Scientist: What is the target?

Colleague: The CRISPR-associated endoribonuclease Cas2 from a Planctomycetaceae bacterium. The site is a mostly helical patch, and the binder is a nanobody.

Scientist: Here are the sequences, each numbered straight through, without antibody numbering.

Target: MSVWIAAYDIADDKRRSRVASVLLRLGQRIQDSVFVLHLEPEDLPALRLELGAELARDDLFDLYPVDQRGHRSQWRWQRPIDEYNPVIDLD

Starting nanobody: QVQLVESGGGLVRTGGSLRLSCAASGSVSSIYMWKWYRQAPGLQREWIATILRSGATGYASSVEGRFTGSRENEETVYLYLNNLEPEDTAVYYCEVRLAGSIPPYWGQGTQVTVSS

Folding the sequences together gives this model.
């Protein structure tokens, strides 16, 4: 399973929500408009078709592979615990 | 949790057609991605098709134009095999992947044999 970074700039609320829904099926949101995805390269043609049906001409969407060296070198500023819901997340 | 059963394999002549089915049970509403693979004796498993919940598809170059994948409903996908050749002889496997990057689930496979 390969790791990818997806980033977008989509002004329309409905299109933005639909794109985010597609990406949530494949990975996790790490910023408002940035996701980490878990994909195999063979799945990209089908994903491009699905995203293309949602994106408009003025929308921006970028997809970057992250190789093993890049993954090991990642750095992240962590947020305080008030970003999660502790009661519901107990399982 | 999802259980998978492939079916529809069999013996067919060169140039013939088959329809394979992948039937899922369990937590099927979470399935986002269906993939078809095949494995001939002594070879590595080969990816052949991807079907997304939206209906979008992709194919390996070895089968593009001859094989078509489609989703029937939340439980069942088909793989239509046309213009079959002896080199298509293999066990065909269905894989499903649930939304949220849950590990994939595999069926036990269905045998396709193409005679000369």
């Amino acid at each position: 399973m390969s790791v990818w970074i997806a980033a977008y700039d989509i002004a329309d609320d409905k299109r933005r929500s639909r794109v985010a829904s597609v990406l949530l099926r494949l990975g996790q949101r790490i910023q408002d408009s940035v996701f980490v995805l878990h994909l195999e390269p063979e799945d990209l043609p089908a994903l491009r078709l699905e995203l293309g049906a949602e994106l408009a001409r003025d929308d921006l969407f970028d997809l970057y592979p992250v190789d093993q060296r890049g993954h090991r070198s990642q750095w992240r500023w962590q947020r305080p615990i008030d970003e999660y819901n502790p009661v519901i997340d107990l399982d | 949790q999802v259980q998978l059963v492939e079916s529809g394999g069999g013996l067919v002549r060169t140039g013939g057609s088959l329809r394979l089915s992948c039937a899922a049970s369990g937590s099927v509403s979470s399935i986002y991605m269906w993939k078809w693979y095949r494995q001939a004796p002594g070879l590595q498993r080969e990816w052949i098709a991807t079907i997304l919940r939206s209906g979008a598809t992709g194919y390996a170059s070895s089968v593009e134009g001859r094989f078509t994948g489609s989703r029937e409903n939340e439980e069942t996908v088909y793989l239509y095999l046309n213009n079959l050749e002896p080199e298509d002889t293999a066990v065909y496997y269905c894989e499903v992947r649930l939304a949220g990057s849950i590990p994939p689930y595999w069926g036990q496979g269905t045998q396709v044999t193409v005679s000369s």

Colleague: All the structures are models, so every effect on binding is a prediction rather than a measurement.

Scientist: Take Y32H+K35S+L52G. The nanobody's Tyr32 in CDR1 rests on target Arg25 and Leu26 and hydrogen-bonds to Glu50. Its Lys35 forms salt bridges with target Glu42 and Asp43, and its Leu52 in CDR2 lies against target Ala46 and Glu50. Does this mutant strengthen binding?

Colleague: No, predicted binding gets much weaker, with no reliable pose. Losing a charge and hydrophobic bulk could both matter. The starting design remains the running best.

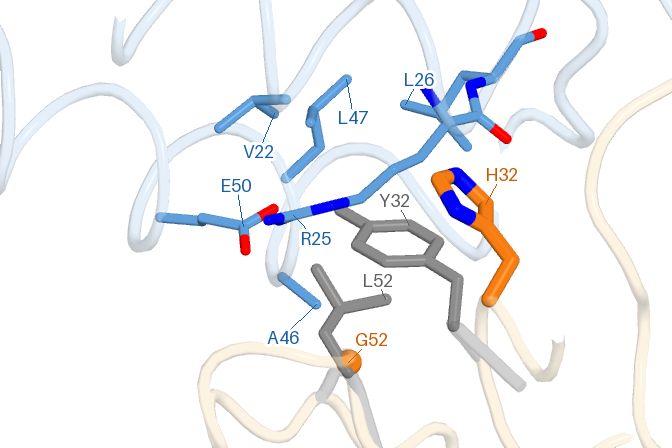
Y32H and L52G overlaid on the earlier pose near target Arg25, Leu26, Ala46 and Glu50, with old side chains gray, new ones orange and target residues blue. In every panel, a dashed line is a polar contact in that particular model; the text goes by what most predictions agree on, which may be fewer bonds.

Scientist: Ile102 in CDR3 has no steady target contact. Does I102T reduce affinity?

Colleague: No, predicted affinity stays about the same. Threonine makes no steady contact either, which probably explains it. The mutation isn't kept.

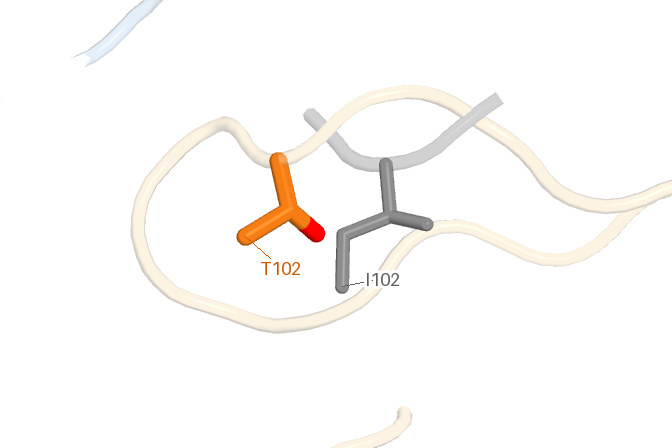
I102T, with no target residue close enough to show.

Scientist: L52T+R97F replaces the leucine against target Ala46 and Glu50, and a CDR3 arginine against target Met1. Should I expect binding to stay intact or change?

Colleague: Expect a large change for the worse. No dependable pose emerges. Threonine may be too short to cover the helix, but I can't separate that from losing the arginine.

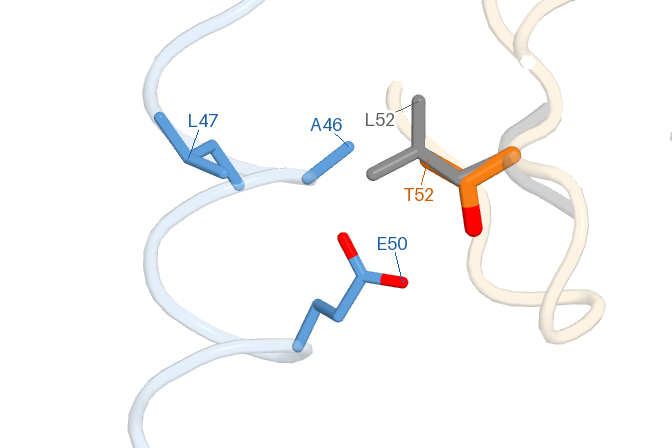
L52T overlaid on the earlier pose beside target Ala46, Leu47 and Glu50.

Scientist: Ser54 in CDR2 hydrogen-bonds to target Glu50, and Ser101 in CDR3 grazes target His38. After S54F+S101N, does the nanobody bind more or less avidly?

Colleague: Less avidly, the models suggest. Phe54 leans on Glu50 without that bond, and Asn101 brushes target His38 and Asn85. The pose shifts, breaking the backbone bond from nanobody Gly100 to target Arg25 and bringing nanobody Arg53 near that same positive residue. Those changes may explain the loss.

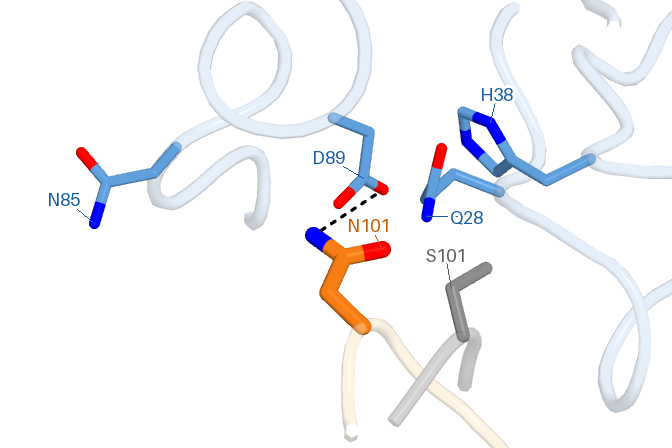
S101N near target His38 and Asn85, with the old binder overlaid on the new pose.

Scientist: Thr57 in CDR2 only skims target Ala46 and Leu49. True or false: T57S strengthens binding.

Colleague: True, predicted binding improves, making this the running best. Serine skims the same residues, while nanobody Thr50 now nestles against target Asp43. Removing a methyl group may let CDR2 settle better.

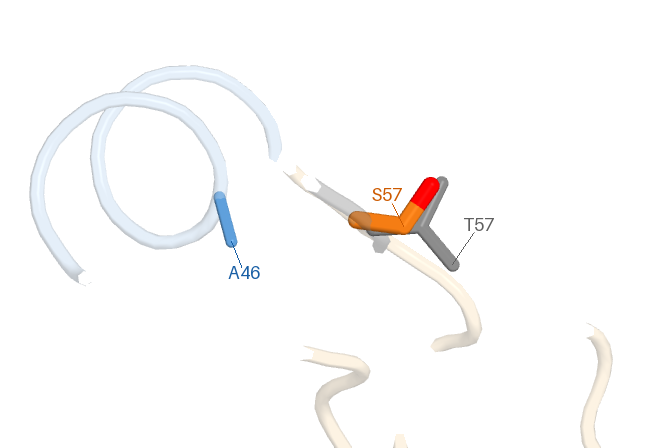
T57S beside target Ala46.

Scientist: Next is W34R+I102T+P103Y. Trp34 in CDR1 and Pro103 in CDR3 have no steady target contact, and Ile102 now grazes target Met1. Does this strengthen binding?

Colleague: Yes, in the prediction, and all three carry forward. Thr102 rests against target Met1 and His38, while Arg34 and Tyr103 make no steady contact. I102T alone was neutral earlier, so the combination may reposition CDR3.

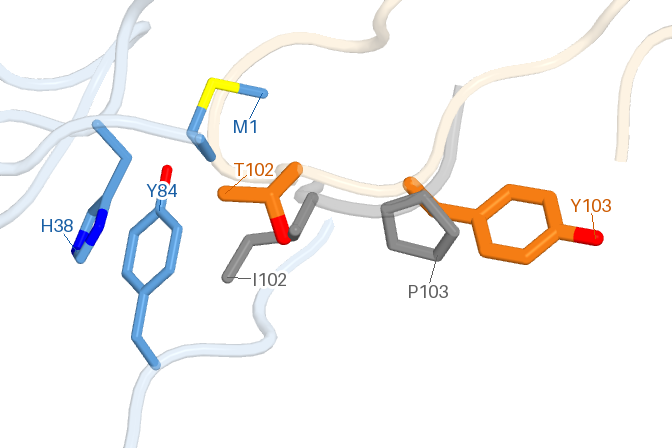
I102T and P103Y near target Met1, His38 and Tyr84, with the old binder overlaid on the new pose.

Scientist: Ser57 skims target Ala46 and Leu49. In CDR3, Leu98 brushes target Arg25 and Val87, and Gly100 bonds to Arg25's backbone. Does S57D+L98F+G100I reduce affinity?

Colleague: Yes, predicted affinity falls sharply. Asp57 touches only lightly, Phe98 makes no steady contact, and Ile100 keeps the backbone bond and adds one to target Val87. But nanobody Arg97 loses its bonds to the target backbone at Leu26 and His38, and Thr50 loses its packing against target Asp43. Bulkier residues may distort CDR3, and aspartate may suit the acidic helix poorly.

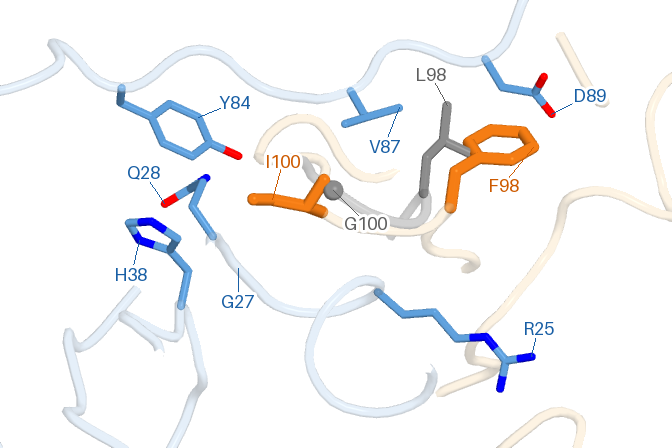
G100I and L98F near target Arg25, His38 and Val87.

Scientist: Tyr32 touches target Arg25, Leu26, Glu50 and Leu90, hydrogen-bonding to Glu50. Should I expect Y32A to leave binding intact or change it?

Colleague: Expect it to become much worse, with no trustworthy pose. Alanine has neither the ring nor the hydroxyl, so tyrosine probably matters by spanning the two target helices.

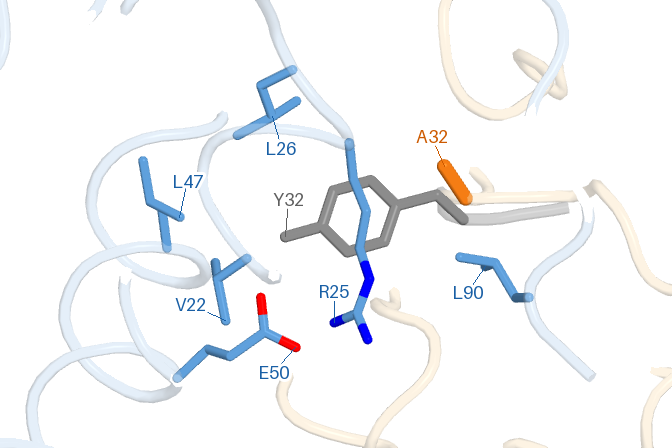
Y32A overlaid on the earlier pose near target Arg25, Leu26, Glu50 and Leu90.

Scientist: Ser54 hydrogen-bonds to target Glu50, and Tyr103 has no steady contact. After S54F+Y103V, is binding more or less avid?

Colleague: More avid, by prediction, so this becomes the running best. Phe54 lies against target Arg25, and nanobody Ala56 gains contact with target Ala46. Val103 makes no steady contact, and Thr102 leaves target Met1. An aromatic ring suits arginine's flat, charged end, but S54F also appeared in a losing mutant, where it faced Glu50. Its value seems to depend on context.

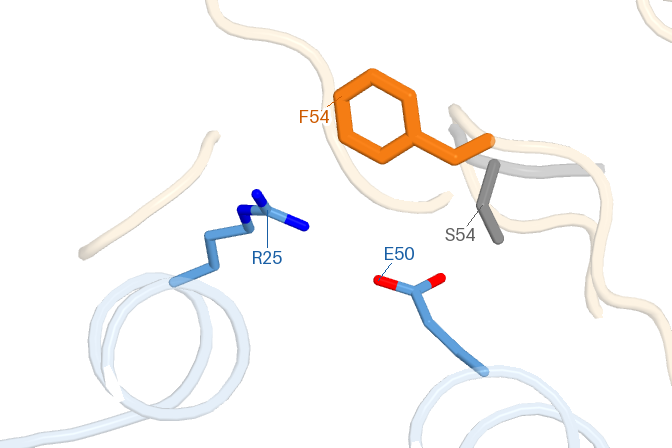
S54F near target Arg25 and Glu50.

Scientist: Met33 in CDR1 touches target Asp43. In CDR2, Thr50 hydrogen-bonds to Asp43 and touches target Ala46, which Gly58 grazes. True or false: M33K+T50P+G58E strengthens binding.

Colleague: False; predicted binding is far weaker, and the pose is uncertain. Proline removes the bonding hydroxyl and may disrupt the strand, though either new charge could contribute.

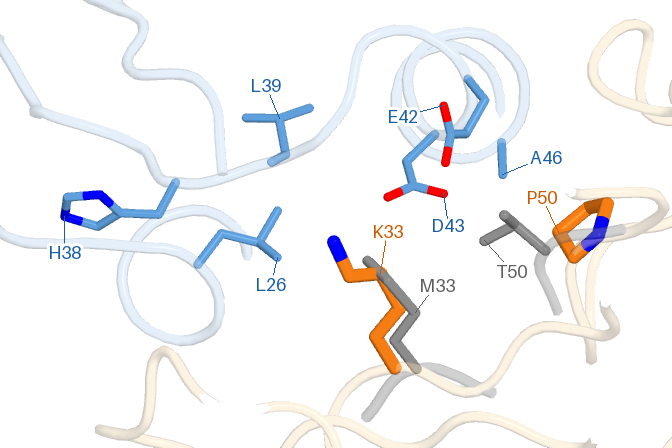
M33K and T50P overlaid on the earlier pose near target Glu42, Asp43 and Ala46.

Scientist: F54S+S57T+T102I restores three starting residues. Phe54 touches target Arg25, Ser57 skims target Ala46 and Leu49, and Thr102 touches target His38. Does it strengthen binding?

Colleague: No, predicted binding gets much weaker. Ser54 regains its bond to target Glu50, and Thr57 and Ile102 keep similar contacts. The ring's contact with Arg25 goes, as does nanobody Ala56's with Leu49, but that hardly explains so large a drop.

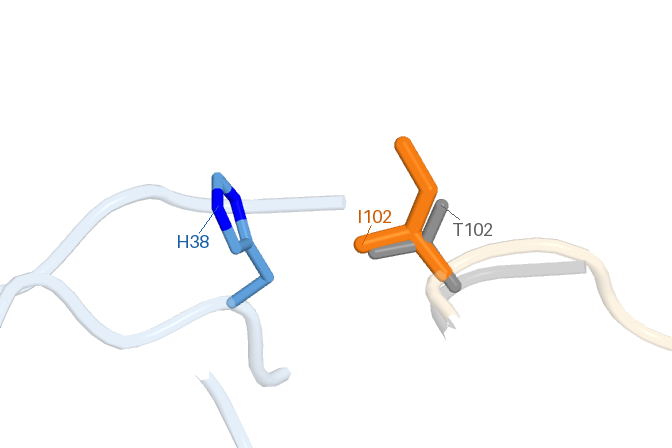
T102I beside target His38.

Scientist: R53K+F54S+S57T makes the same two CDR2 reversions and replaces Arg53, which has no steady contact. Does it reduce affinity?

Colleague: Yes, predicted affinity falls, though less steeply. Lys53 makes no steady contact, Ser54 again bonds to target Glu50, and nanobody Ala56 loses target Ala46 and Leu49. Both mutants suggest that Phe54 and Ser57 together seat CDR2 better.

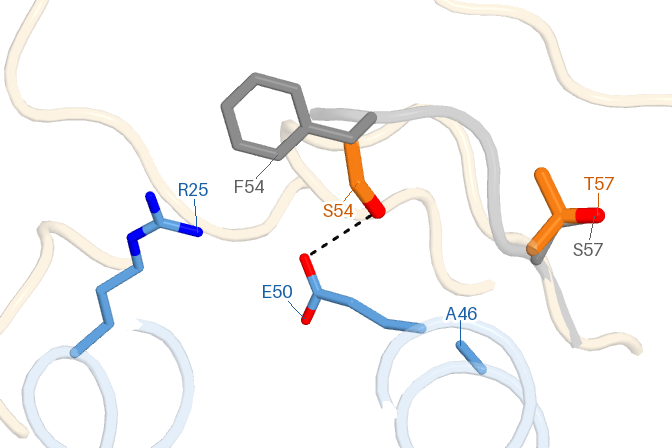
F54S and S57T near target Arg25, Ala46 and Glu50.

Scientist: Met33 touches target Asp43, Lys35 pairs with target Glu42 and Asp43, and Leu52 covers target Ala46 and Glu50. Should I expect M33I+K35E+L52Y to change binding?

Colleague: Expect a severe loss, with no convincing pose. Glutamate would face two negative charges, a likely repulsion, although the other mutations may also fit badly.

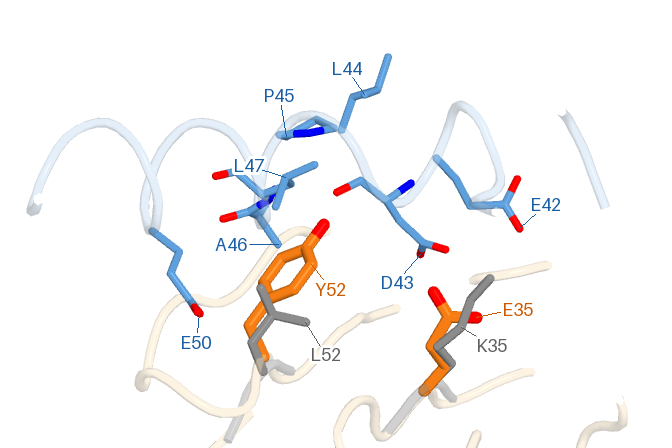
L52Y and K35E overlaid on the earlier pose near target Glu42, Asp43, Ala46 and Glu50.

Scientist: Ala99 in CDR3 sits against target Arg25, and Gly100 bonds to its backbone. After A99L+G100A, is binding more or less avid?

Colleague: Far less avid, the models indicate, and they find no reliable pose. Such a close backbone approach may leave little room for larger side chains.

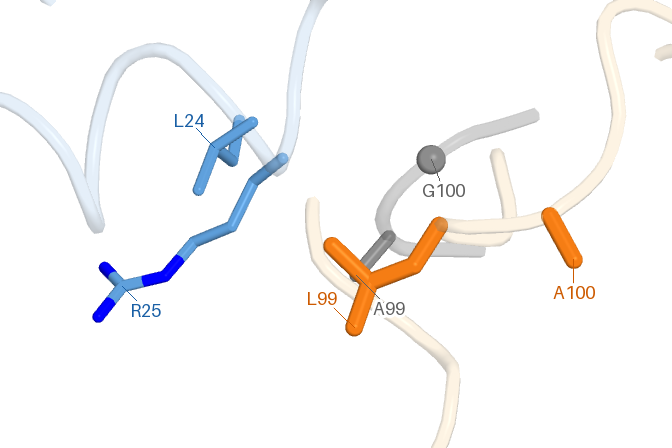
A99L and G100A overlaid on the earlier pose beside target Leu24 and Arg25.

Scientist: Leu52 lies against target Ala46 and Glu50. True or false: L52I strengthens binding.

Colleague: False; predicted binding is much weaker, without a dependable pose. Isoleucine is the same size but branches nearer the backbone, so shape probably matters here. Mutants carrying glycine, threonine or tyrosine there also fare badly.

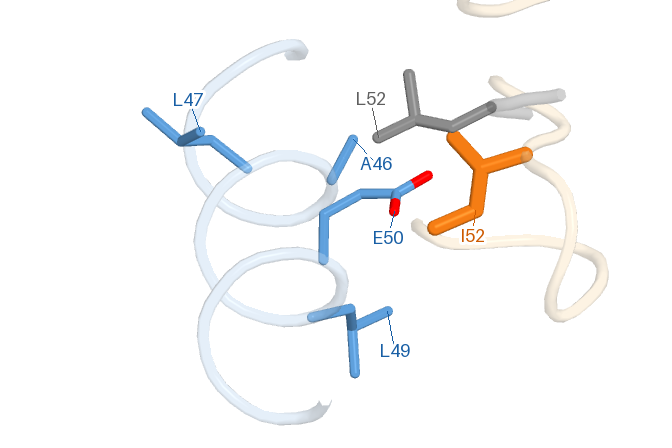
L52I near target Ala46, Leu47, Leu49 and Glu50.

Scientist: Ser57 skims target Ala46 and Leu49, and Ala99 touches target Arg25. Does S57L+A99M strengthen binding?

Colleague: No, predicted binding weakens greatly, and the pose is unresolved. Both side chains grow, so either could crowd the target.

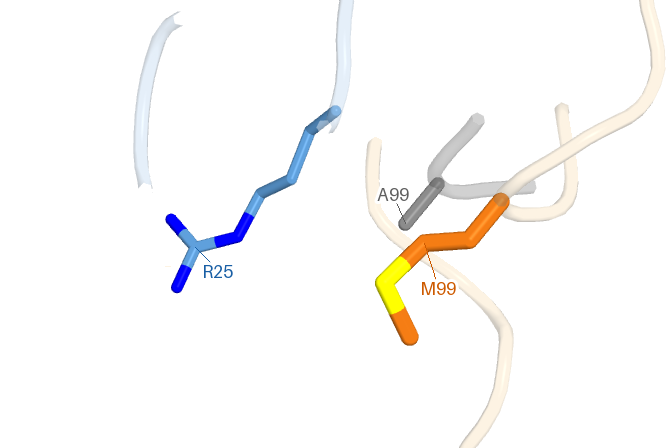
A99M beside target Arg25.

Scientist: Gly58 grazes target Ala46, while Ala99 and Gly100 meet target Arg25. Does G58K+A99N+G100L reduce affinity?

Colleague: Yes, by a large predicted margin, again leaving no credible pose. Crowding the CDR3 tip is plausible, but Lys58 could share the blame.

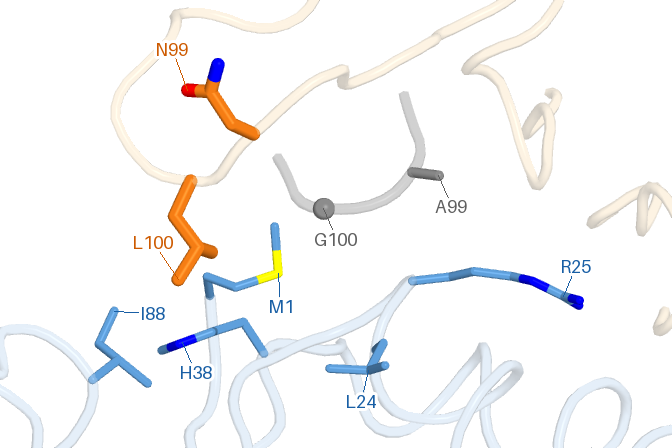
G100L and A99N overlaid on the earlier pose near target Leu24, Arg25 and His38.

Scientist: Lys35 forms salt bridges with target Glu42 and Asp43. Should I expect K35R to leave binding intact or change it?

Colleague: Expect a large change for the worse. Arginine pairs only with Asp43, and the pose shifts. Nanobody Tyr37 loses its hydrogen bond to Glu42, and Ala56 loses target Ala46. Positive charge alone seems insufficient; lysine's compact tip probably fits the acidic pair better.

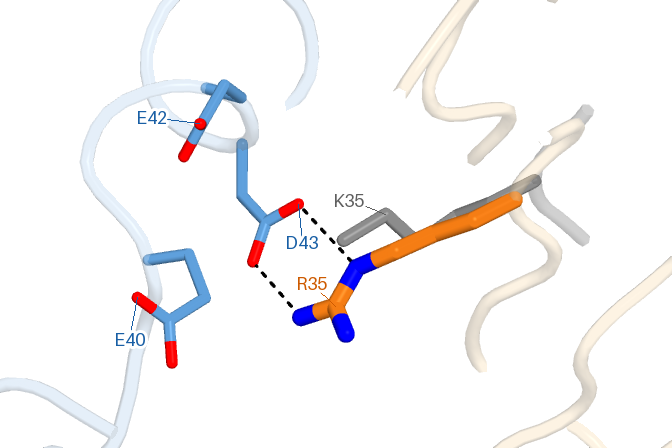
K35R near target Glu40, Glu42 and Asp43.

Scientist: Tyr32 spans target Arg25, Leu26 and Glu50, and Ser57 skims target Ala46 and Leu49. After Y32G+S57T, is binding more or less avid?

Colleague: Less avid, according to the prediction. Gly32 merely brushes Arg25 and Leu26, and Thr57 touches as lightly as serine. The pose shifts, and the backbones of nanobody Ser29 and Ile31 bond to Arg25, while Tyr37, Phe54 and Ala56 lose contacts. Glycine's flexibility may permit a partial recovery that alanine doesn't.

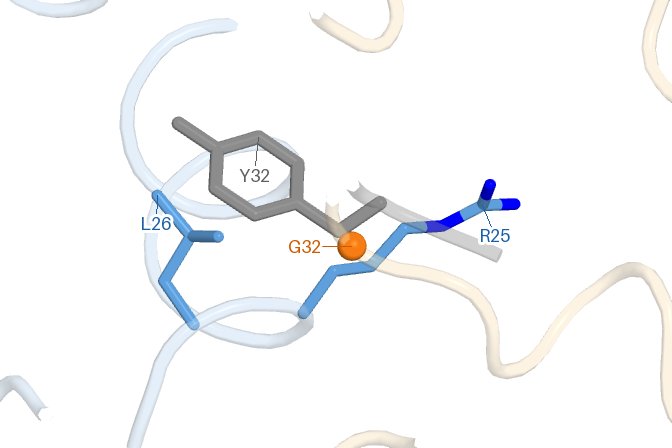
Y32G beside target Arg25 and Leu26, with the old binder overlaid on the new pose.

Scientist: Which design is best overall?

Colleague: The one carrying W34R+S54F+T57S+I102T+P103V. It is predicted to bind far better than the start, with a confidently modelled interface.

Final nanobody: QVQLVESGGGLVRTGGSLRLSCAASGSVSSIYMRKWYRQAPGLQREWIATILRFGASGYASSVEGRFTGSRENEETVYLYLNNLEPEDTAVYYCEVRLAGSTVPYWGQGTQVTVSS

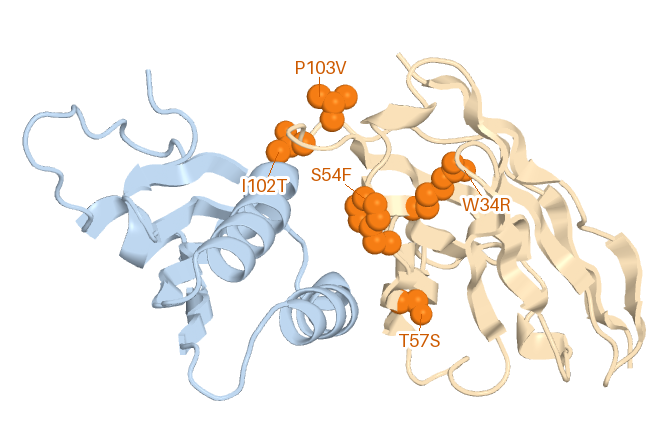
The final complex, with the target pale blue, the binder pale orange and side chains that differ from the start as orange spheres.

Scientist: So what does this target want from a binder?

Colleague: The predictions favor Tyr32 spanning target Arg25, Leu26 and Glu50, Lys35 pairing with target Glu42 and Asp43, and Leu52 fitting against target Ala46 and Glu50. Nanobody Tyr37 and Thr50 add hydrogen bonds to the acidic pair, and a small serine is preferred at 57. With less certainty, since they were changed only in combinations, the models favor Phe54 where it can reach target Arg25, and small Ala99 and Gly100 at the CDR3 tip. Thr102 beside target His38 appears to help only in context. Avoid trimming Tyr32, enlarging that tip or adding negative charge near the acidic helix, and be wary of even conservative replacements for Lys35 and Leu52.